The binder covered a surface of Microbacterium coenzyme PQQ synthesis protein D (PqqD) made up of a strand, the helices beside it and their connecting loops. It was an antibody Fv, varied through a series of mutants, each built on and compared with the best design so far, the incumbent. All structures and effects on binding were computed, and none was measured.

Target sequence: MSGYRISPHTAWIEASEHDGPDHVVWAAHLGSGAQFEFTDTGWLIWMLLSDGIGDARALATELARIHAELGAEASRSPFDESTVSAFLADLLADGLVVIDV

Starting design: VH: QVQLVESGGGVVRPGRSLRLSCAASGFTLSLRYMNWVRQAPGKGLEWVAYINNEGDEKYYRDSVKGRFTISRDDSKNTLYLQMNSLRTEDTAVYYCARLKNPFNVIRSGGPDNGVWGLGTTVTVSS VL: DIVMTQSPLSLSVTPGEPASISCRSSQSLQLLFDSSALDWYLQKPGHSPQLLIYLASNRASGVPDRFSGSGSGTEYTLKISRVEAEDVGVYYCMQNLELPITFGQGTKLEIK

This is the structural model for those sequences.
Amino acid sequence: MSGYRISPHTAWIEASEHDGPDHVVWAAHLGSGAQFEFTDTGWLIWMLLSDGIGDARALATELARIHAELGAEASRSPFDESTVSAFLADLLADGLVVIDV
Amino acid sequence: QVQLVESGGGVVRPGRSLRLSCAASGFTLSLRYMNWVRQAPGKGLEWVAYINNEGDEKYYRDSVKGRFTISRDDSKNTLYLQMNSLRTEDTAVYYCARLKNPFNVIRSGGPDNGVWGLGTTVTVSS
Amino acid sequence: DIVMTQSPLSLSVTPGEPASISCRSSQSLQLLFDSSALDWYLQKPGHSPQLLIYLASNRASGVPDRFSGSGSGTEYTLKISRVEAEDVGVYYCMQNLELPITFGQGTKLEIK
């Protein structure tokens, strides 16, 4: 399974460091000028990508761990590999990440 | 502009088949997750089927599983719903839709999630 | 399957007055922090559904600020601060936390 990394053509900041809300990323595709906002789980996935964790299975594992740590009582995590892969595929389609080969 | 247009609806007898089409414009269908949602006359919305961006993961509501098949043709940028062994309870307006990803991406200047087609009507009656 | 229950199922409102629609889920829709996988749609007469609110509280592009969403866990509310004639239609809550995607029964909003 290929991993992902943030595209060098993506500029981004954490909103909280610029008078914005917590758990939000503001991003832009430098080529097209398209602007994006990632909130909540999308914020966390983005931060993990920026830290070098770009494999969908690894991301899903970390999200499930954090979800359980926050006191979740669901019998299964909604943050499985398939769901994380869906989000990463959207980021790829928008040109915000690239496949890390 | 992002647009979804369904076609292929009609009046058929129980046990027959129909194939619905959903033509997408303003975005590349094969890069996005897609759904079919239906609405029986005077009733609420009911999710029917889902296909992922690669086309290798497909999910169905229980009442249509084994009878309906979601698919797409990348060369035509078109989503399909093959409906076999139709029953009277399948009578509905069928919509194709790009529904929101639960991890939420808000974007400006491009196609948004939450886009629905115009609907195509399927009537199954004796 | 996650069951979505709306209340009321029908609502008649004088123009300029507020409206409130409730949606309850059979299990938590909470994501990791402050967001929930809960969207609100409006289906105007003769039209396909249009997104109003996503992640429980965020207005979709072009939606007037008289619409607001709130809630967490299993309880969610859509509020319209001052109902206008163009707000007529059926409102649906939808969960997209897990498959199958499920909707509330709908709330029909009428004027007067």

H: and L: mark heavy- and light-chain residues, and residues without a prefix belong to the target. Numbering is sequential along each chain.

The first mutant had threonine in place of H:Ile106, lysine in place of H:Arg107 and tyrosine in place of L:Leu97. The old heavy-chain residues, both in CDR-H3, only grazed the strand around Gln35 and Phe36, while the CDR-L3 leucine rested on Pro78. Computed binding went up, and this became the incumbent. H:Thr106 made a backbone-to-backbone hydrogen bond with Glu37, H:Lys107 lay against Phe36 and formed a salt bridge with Asp94, and L:Tyr97 stayed on Pro78. Closer pairing with the strand may have contributed, but this mutant alone could not divide the credit.

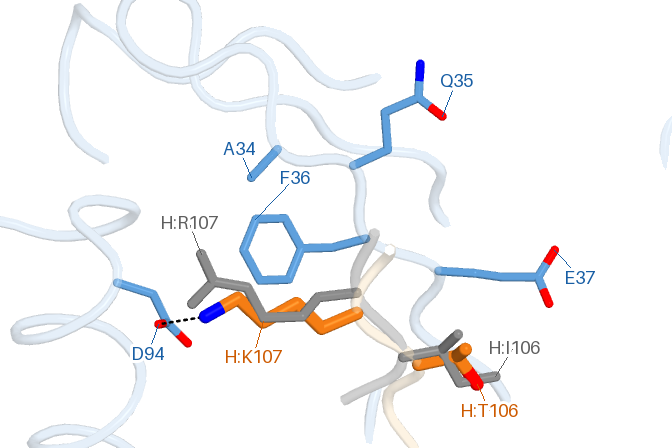
Threonine in place of H:Ile106 and lysine in place of H:Arg107 near Phe36, Glu37 and Asp94, with old side chains gray, new ones orange and target residues blue. Dashes in these pictures mark polar contacts in a single prediction; the discussion ignores those that don't recur across predictions.

Next came lysine in place of H:Arg98, histidine in place of H:Lys107 and tyrosine in place of L:Leu99. The originals had, respectively, paired with Asp90, engaged Phe36 and Asp94, and brushed Arg76. Predicted binding was about unchanged, so the incumbent stayed. H:Lys98 preserved the Asp90 salt bridge, H:His107 kept Phe36 but lost Asp94, and L:Tyr99 found no lasting partner. The Asp94 bridge therefore looked dispensable, unless another substitution masked its loss.

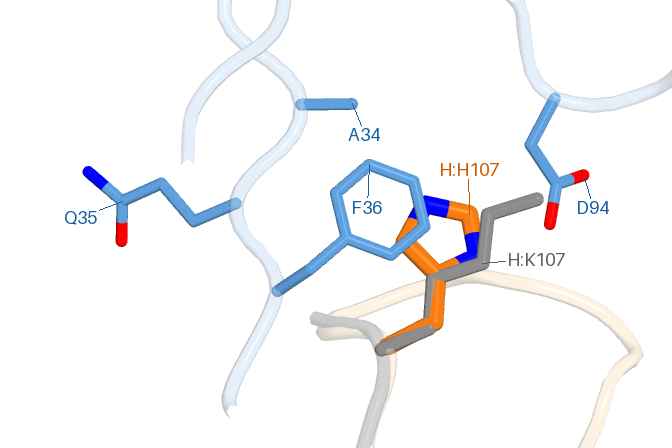
Histidine in place of H:Lys107, beside Gln35, Phe36 and Asp94.

The third mutant put leucine back in place of L:Tyr97, whose ring sat on Pro78. The calculation disfavored it. Leucine still touched Pro78, but hydrogen bonds elsewhere to Thr39, His67 and Ser82 disappeared. This isolated the tyrosine as a useful part of the first mutant, perhaps because a broad ring against the proline steadied the binder's position.

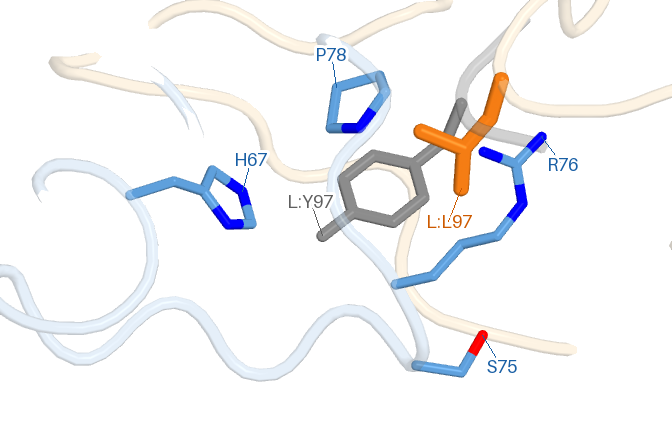
Leucine in place of L:Tyr97, near His67, Arg76 and Pro78.

Serine was then tried in place of H:Thr106, which had bonded to the backbone of Glu37. Computed binding hardly moved, and threonine was retained. Serine made the same main-chain hydrogen bond, suggesting that the threonine methyl group added little.

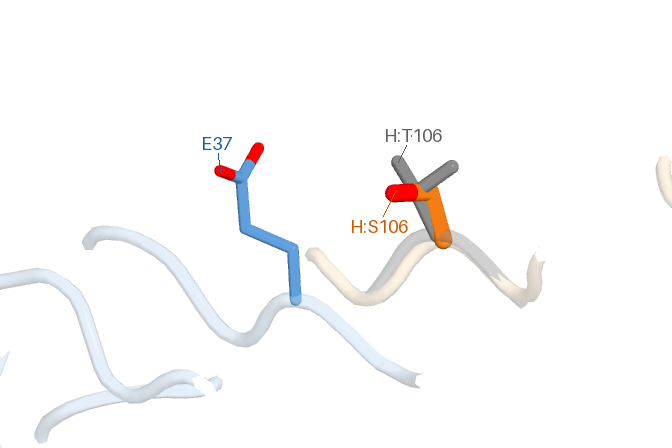
Serine in place of H:Thr106, opposite Glu37.

Another mutant carried glutamate in place of H:Lys107, the partner of Phe36 and Asp94. This was predicted to destabilize the complex. Glutamate still lay on Phe36, but it brought a negative charge close to Asp94, and CDR-H3 lost backbone hydrogen bonds to Thr41. Since histidine had been tolerated here, repulsion was a likelier cause than the missing salt bridge alone.

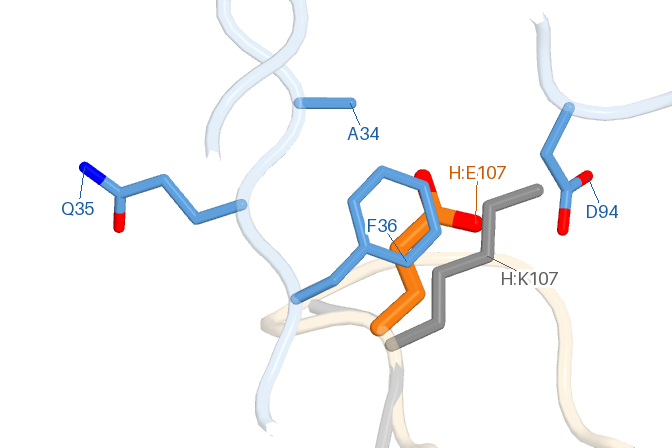
Glutamate in place of H:Lys107, with Phe36 and Asp94 nearby.

A light-chain mutant combined isoleucine in place of L:Leu31, isoleucine in place of L:Ser35 and proline in place of L:Leu99. In CDR-L1, L:Leu31 had nestled against Thr41, Pro78 and Phe79, and L:Ser35 had hydrogen-bonded to Asp40; L:Leu99 scarcely reached Arg76. Computed binding went down sharply. L:Ile31 kept only Phe79, L:Ile35 pressed on Asp40 and Thr41 without the hydrogen bond, and L:Pro99 met Arg76. Heavy-chain contacts also rearranged. Covering a carboxylate with a hydrophobic side chain was plausibly costly, though none of these substitutions was tested alone.

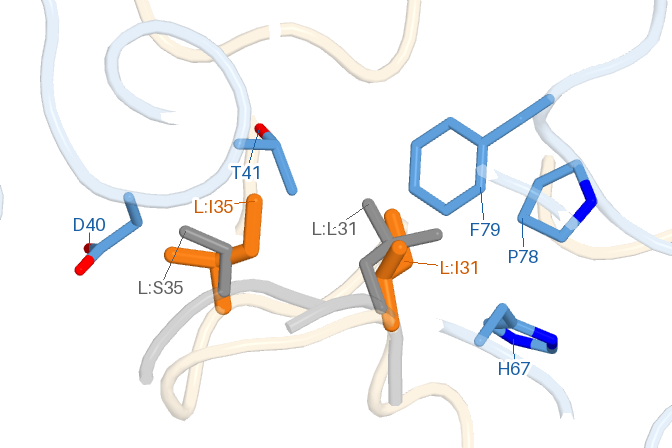
Isoleucine in place of both L:Leu31 and L:Ser35, around Asp40, Thr41, Pro78 and Phe79.

The seventh mutant had tyrosine in place of H:Phe103, a CDR-H3 residue seated among Thr41, Ile45, Leu63, Phe79, Thr83, Val84 and Phe87. It was expected to be a weaker binder. Tyrosine lost touch with Leu63 and Val84, and the flanking residues lost their backbone hydrogen bonds to Thr41. This largely nonpolar pocket probably could not take the hydroxyl without displacing the ring.

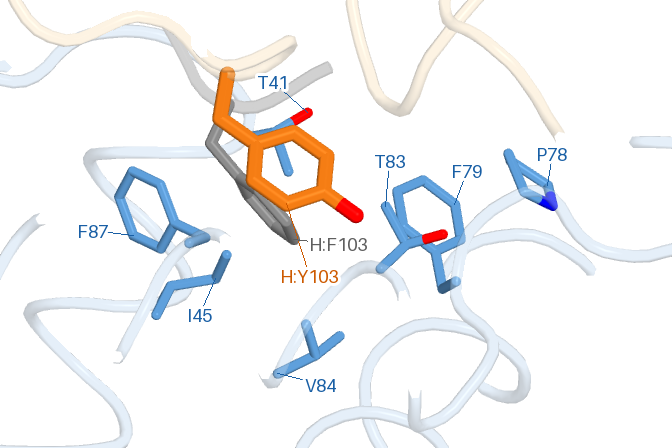
Tyrosine in place of H:Phe103, among Thr41, Ile45, Phe79, Val84 and Phe87.

Nearby, leucine went in place of H:Val105, which had leaned on Phe36, Phe38 and Phe87. The substitution was expected to hurt. Although larger, leucine only skimmed Glu37 and Phe38, and H:Pro102 and H:Phe103 lost contacts too. Valine is compact and favors an extended backbone, which may have suited this spot beside the target's strand.

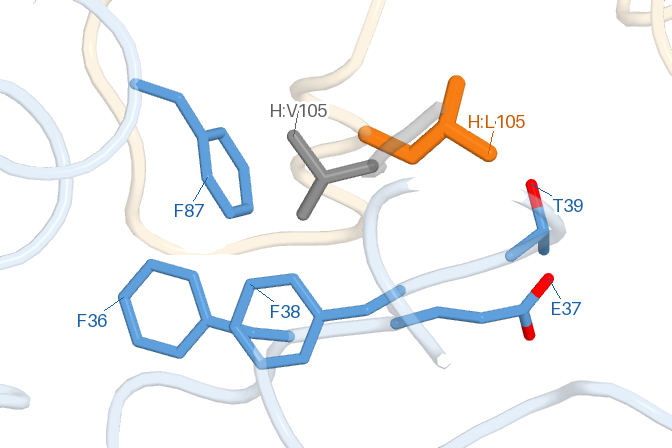
Leucine in place of H:Val105, near Phe36, Phe38 and Phe87.

Proline was placed further along CDR-H3, in place of H:Ser108, which had touched Gln35 and hydrogen-bonded to its backbone. The calculation favored this mutant, and it became the incumbent. Proline gave up those hydrogen bonds and settled against Ala34 and Phe36. Nonpolar contact and a stiffer loop presumably outweighed bonds that water could also supply.

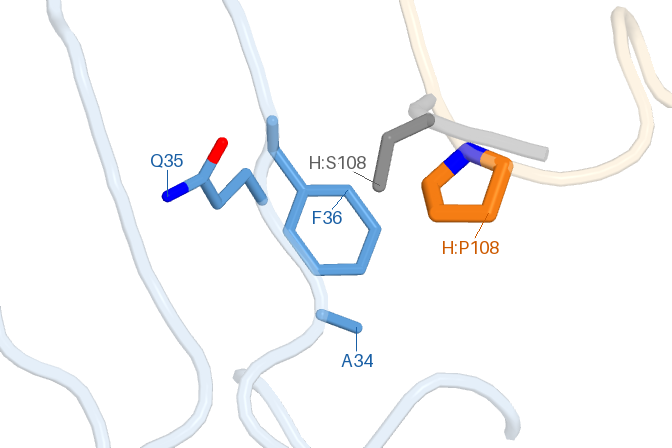
Proline in place of H:Ser108, alongside Ala34, Gln35 and Phe36.

The tenth mutant restored arginine in place of H:Lys107, which still engaged Phe36 and Asp94. The prediction was essentially level, so lysine stayed. Arginine now made both contacts, which it had not in the starting design. In this version of the loop, either long, positive side chain appeared adequate.

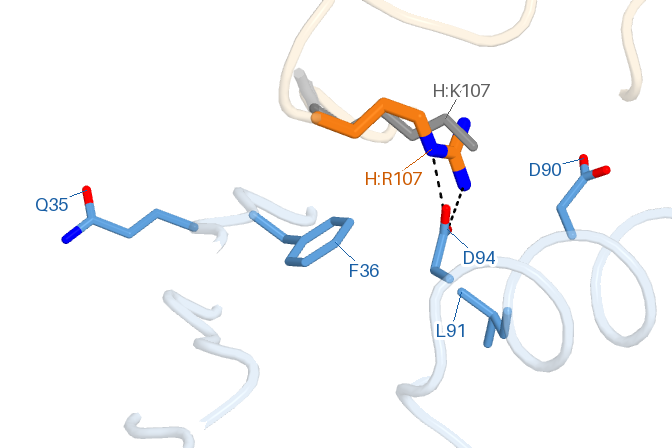
Arginine in place of H:Lys107, near Phe36, Asp90 and Asp94.

In CDR-H2, threonine was tried in place of H:Tyr50, a hydrogen-bond partner of Ser82. It was predicted to destabilize the complex severely. Threonine made no consistent target contact, and H:Pro102 came away from Thr41, Phe79 and Thr83. The Ser82 bond had also vanished in the preceding mutant at no evident cost, so the tyrosine's larger role may have been to support CDR-H3.

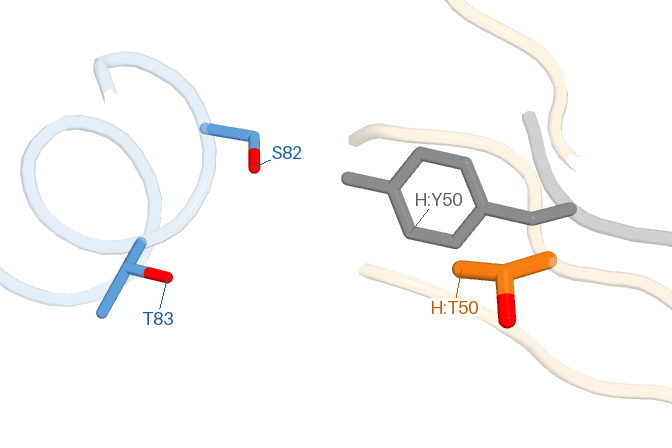
Threonine in place of H:Tyr50, with Ser82 and Thr83.

The following mutant had tyrosine in place of H:Arg32, a CDR-H1 residue lying against Asp90 in a salt bridge. Computed binding went up, making this the incumbent. Tyrosine hydrogen-bonded to Asp90 and spread its ring over Ala86 and Ala89, while nearby residues gained contacts with Ser82 and Thr83. The alanines likely offered a flat helical patch that the ring could cover while still giving the aspartate a polar partner.

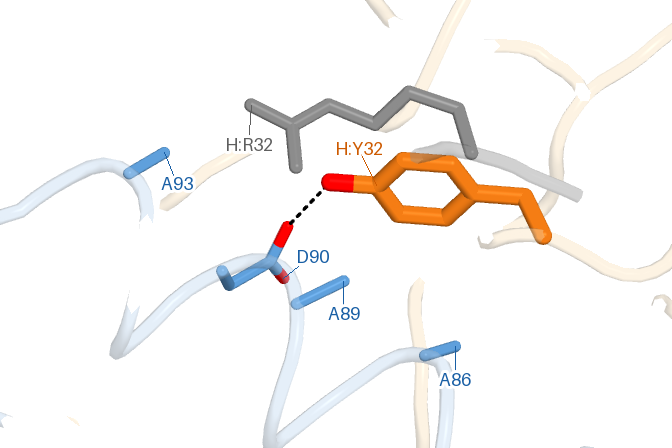
Tyrosine in place of H:Arg32, beside Ala86, Ala89 and Asp90.

Back in CDR-L1, phenylalanine went in place of L:Leu32, which had contacted Ile66, His67 and Phe79. This mutant was disfavored by the calculation. The ring kept those partners and also reached Thr41, Leu44, Leu63 and Leu70, while H:Asn101 lost Phe87. The contacts did not explain the result, a reminder that touching more residues need not mean fitting better.

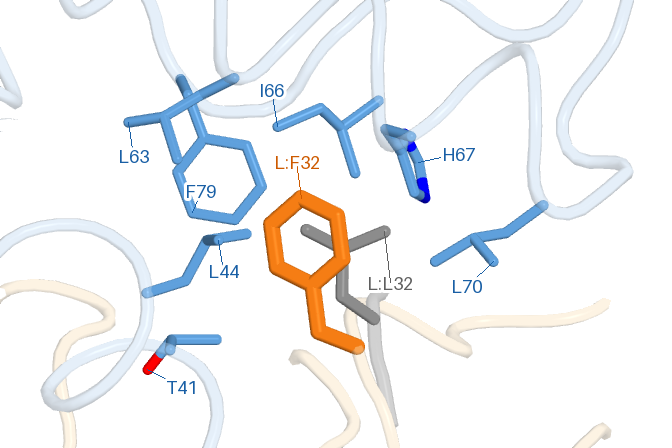
Phenylalanine in place of L:Leu32, among Leu44, Leu63, Ile66, His67 and Phe79.

Then came proline in place of H:Tyr33, which had stretched across Ser82, Thr83 and Ala86. The substitution was predicted to stabilize the complex and was carried forward. Proline touched only Ser82; H:Asn53 gained contact with Ser82 and L:Asp34 with Asp40, while H:Asn101 lost Phe87 and Asp90. These changes offered no clear explanation, though a more rigid CDR-H1 was one possibility.

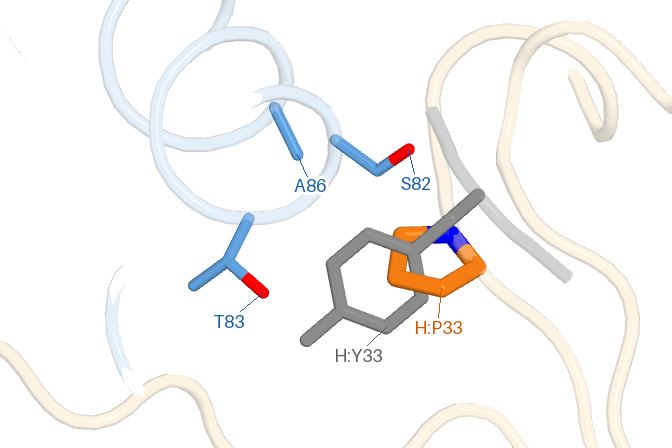
Proline in place of H:Tyr33, next to Ser82, Thr83 and Ala86.

A further mutant combined phenylalanine in place of H:Pro102, histidine in place of L:Gln30 and arginine in place of L:Ser35. The proline had rested on Phe79 and Thr83 with its backbone bonded to Thr41, the glutamine's backbone had bonded to His67, and the serine had hydrogen-bonded to Asp40. The result was expected to be a much weaker binder. The backbone bonds to Thr41 and His67 survived, but H:Phe102 traded Thr83 for Pro78, and L:Arg35 replaced the serine's hydrogen bonds with a salt bridge. L:Leu32 shifted from Asp40, Thr41 and Leu44 to Ile66 and His67. Added bulk may have pushed the loops out of position, but no single substitution could be blamed.

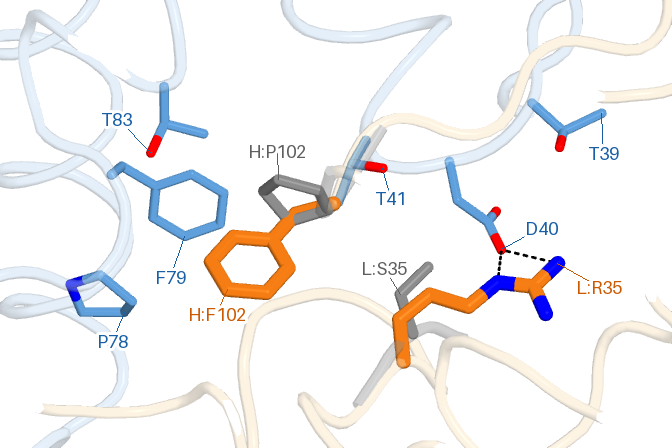
Phenylalanine in place of H:Pro102 and arginine in place of L:Ser35, around Asp40, Thr41, Pro78 and Phe79.

Leucine was also tried in place of H:Phe103, still seated in the pocket lined by Ile45, Leu63, Phe79, Val84 and Phe87. Computed binding went down by a wide margin. Leucine retained every pocket contact except Leu63, but neighboring backbone hydrogen bonds to Thr39 and Thr41 were lost. The smaller side chain probably underfilled the pocket and anchored the loop less firmly.

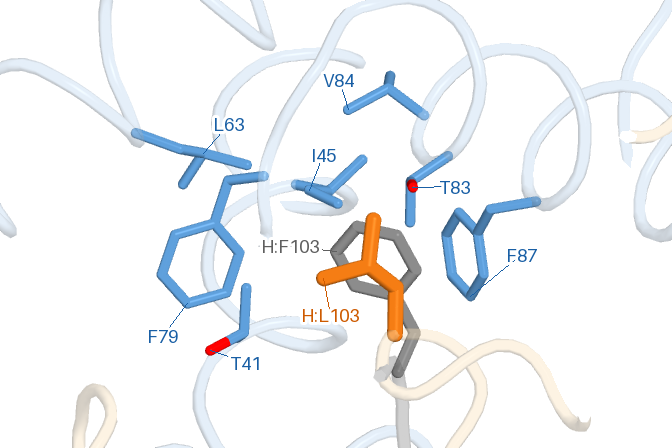
Leucine in place of H:Phe103, surrounded by Ile45, Leu63, Phe79, Val84 and Phe87.

The best design overall was therefore the incumbent carrying H:Tyr32, H:Pro33, H:Thr106, H:Lys107, H:Pro108 and L:Tyr97. It was expected to be a far stronger binder than the starting design, and its interface was predicted with confidence.

Final design: VH: QVQLVESGGGVVRPGRSLRLSCAASGFTLSLYPMNWVRQAPGKGLEWVAYINNEGDEKYYRDSVKGRFTISRDDSKNTLYLQMNSLRTEDTAVYYCARLKNPFNVTKPGGPDNGVWGLGTTVTVSS VL: DIVMTQSPLSLSVTPGEPASISCRSSQSLQLLFDSSALDWYLQKPGHSPQLLIYLASNRASGVPDRFSGSGSGTEYTLKISRVEAEDVGVYYCMQNYELPITFGQGTKLEIK

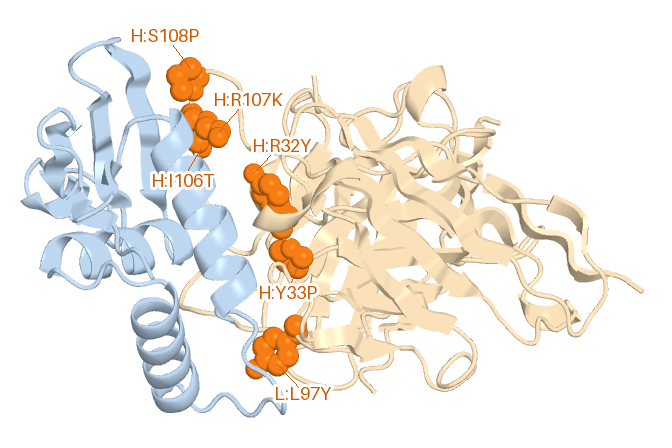
The whole final complex, with the target pale blue, the binder pale orange and side chains that differ from the start as orange spheres.

Against this target, the predictions favored a CDR-H3 that both filled the hydrophobic pocket and ran along the strand. Phenylalanine suited the pocket at H:103, and compact valine at H:105 met Phe38 and Phe87. The backbones of H:Pro102, H:Asn104 and H:Thr106 bonded to Thr41, Thr39 and Glu37, with serine equally acceptable at H:106. Lysine or arginine at H:107 spanned Phe36 and Asp94, and proline at H:108 covered Ala34 to Phe36.

Around that core, the calculation preferred tyrosine at H:32 over the helix bearing Ala86 and Asp90, proline at H:33, and tyrosine at L:97 against Pro78. It also strongly preferred tyrosine to threonine at H:50, possibly for loop support. CDR-L1 did best with leucines at L:31 and L:32 and a small hydrogen-bonding serine at L:35 facing Asp40, although the evidence at L:31 and L:35 came only from combined substitutions.

The predictions argued against a negative charge at H:107, a hydroxyl-bearing or smaller side chain at H:103, and extra bulk at H:105 or L:32, and, less certainly, against large side chains at H:102 and L:35.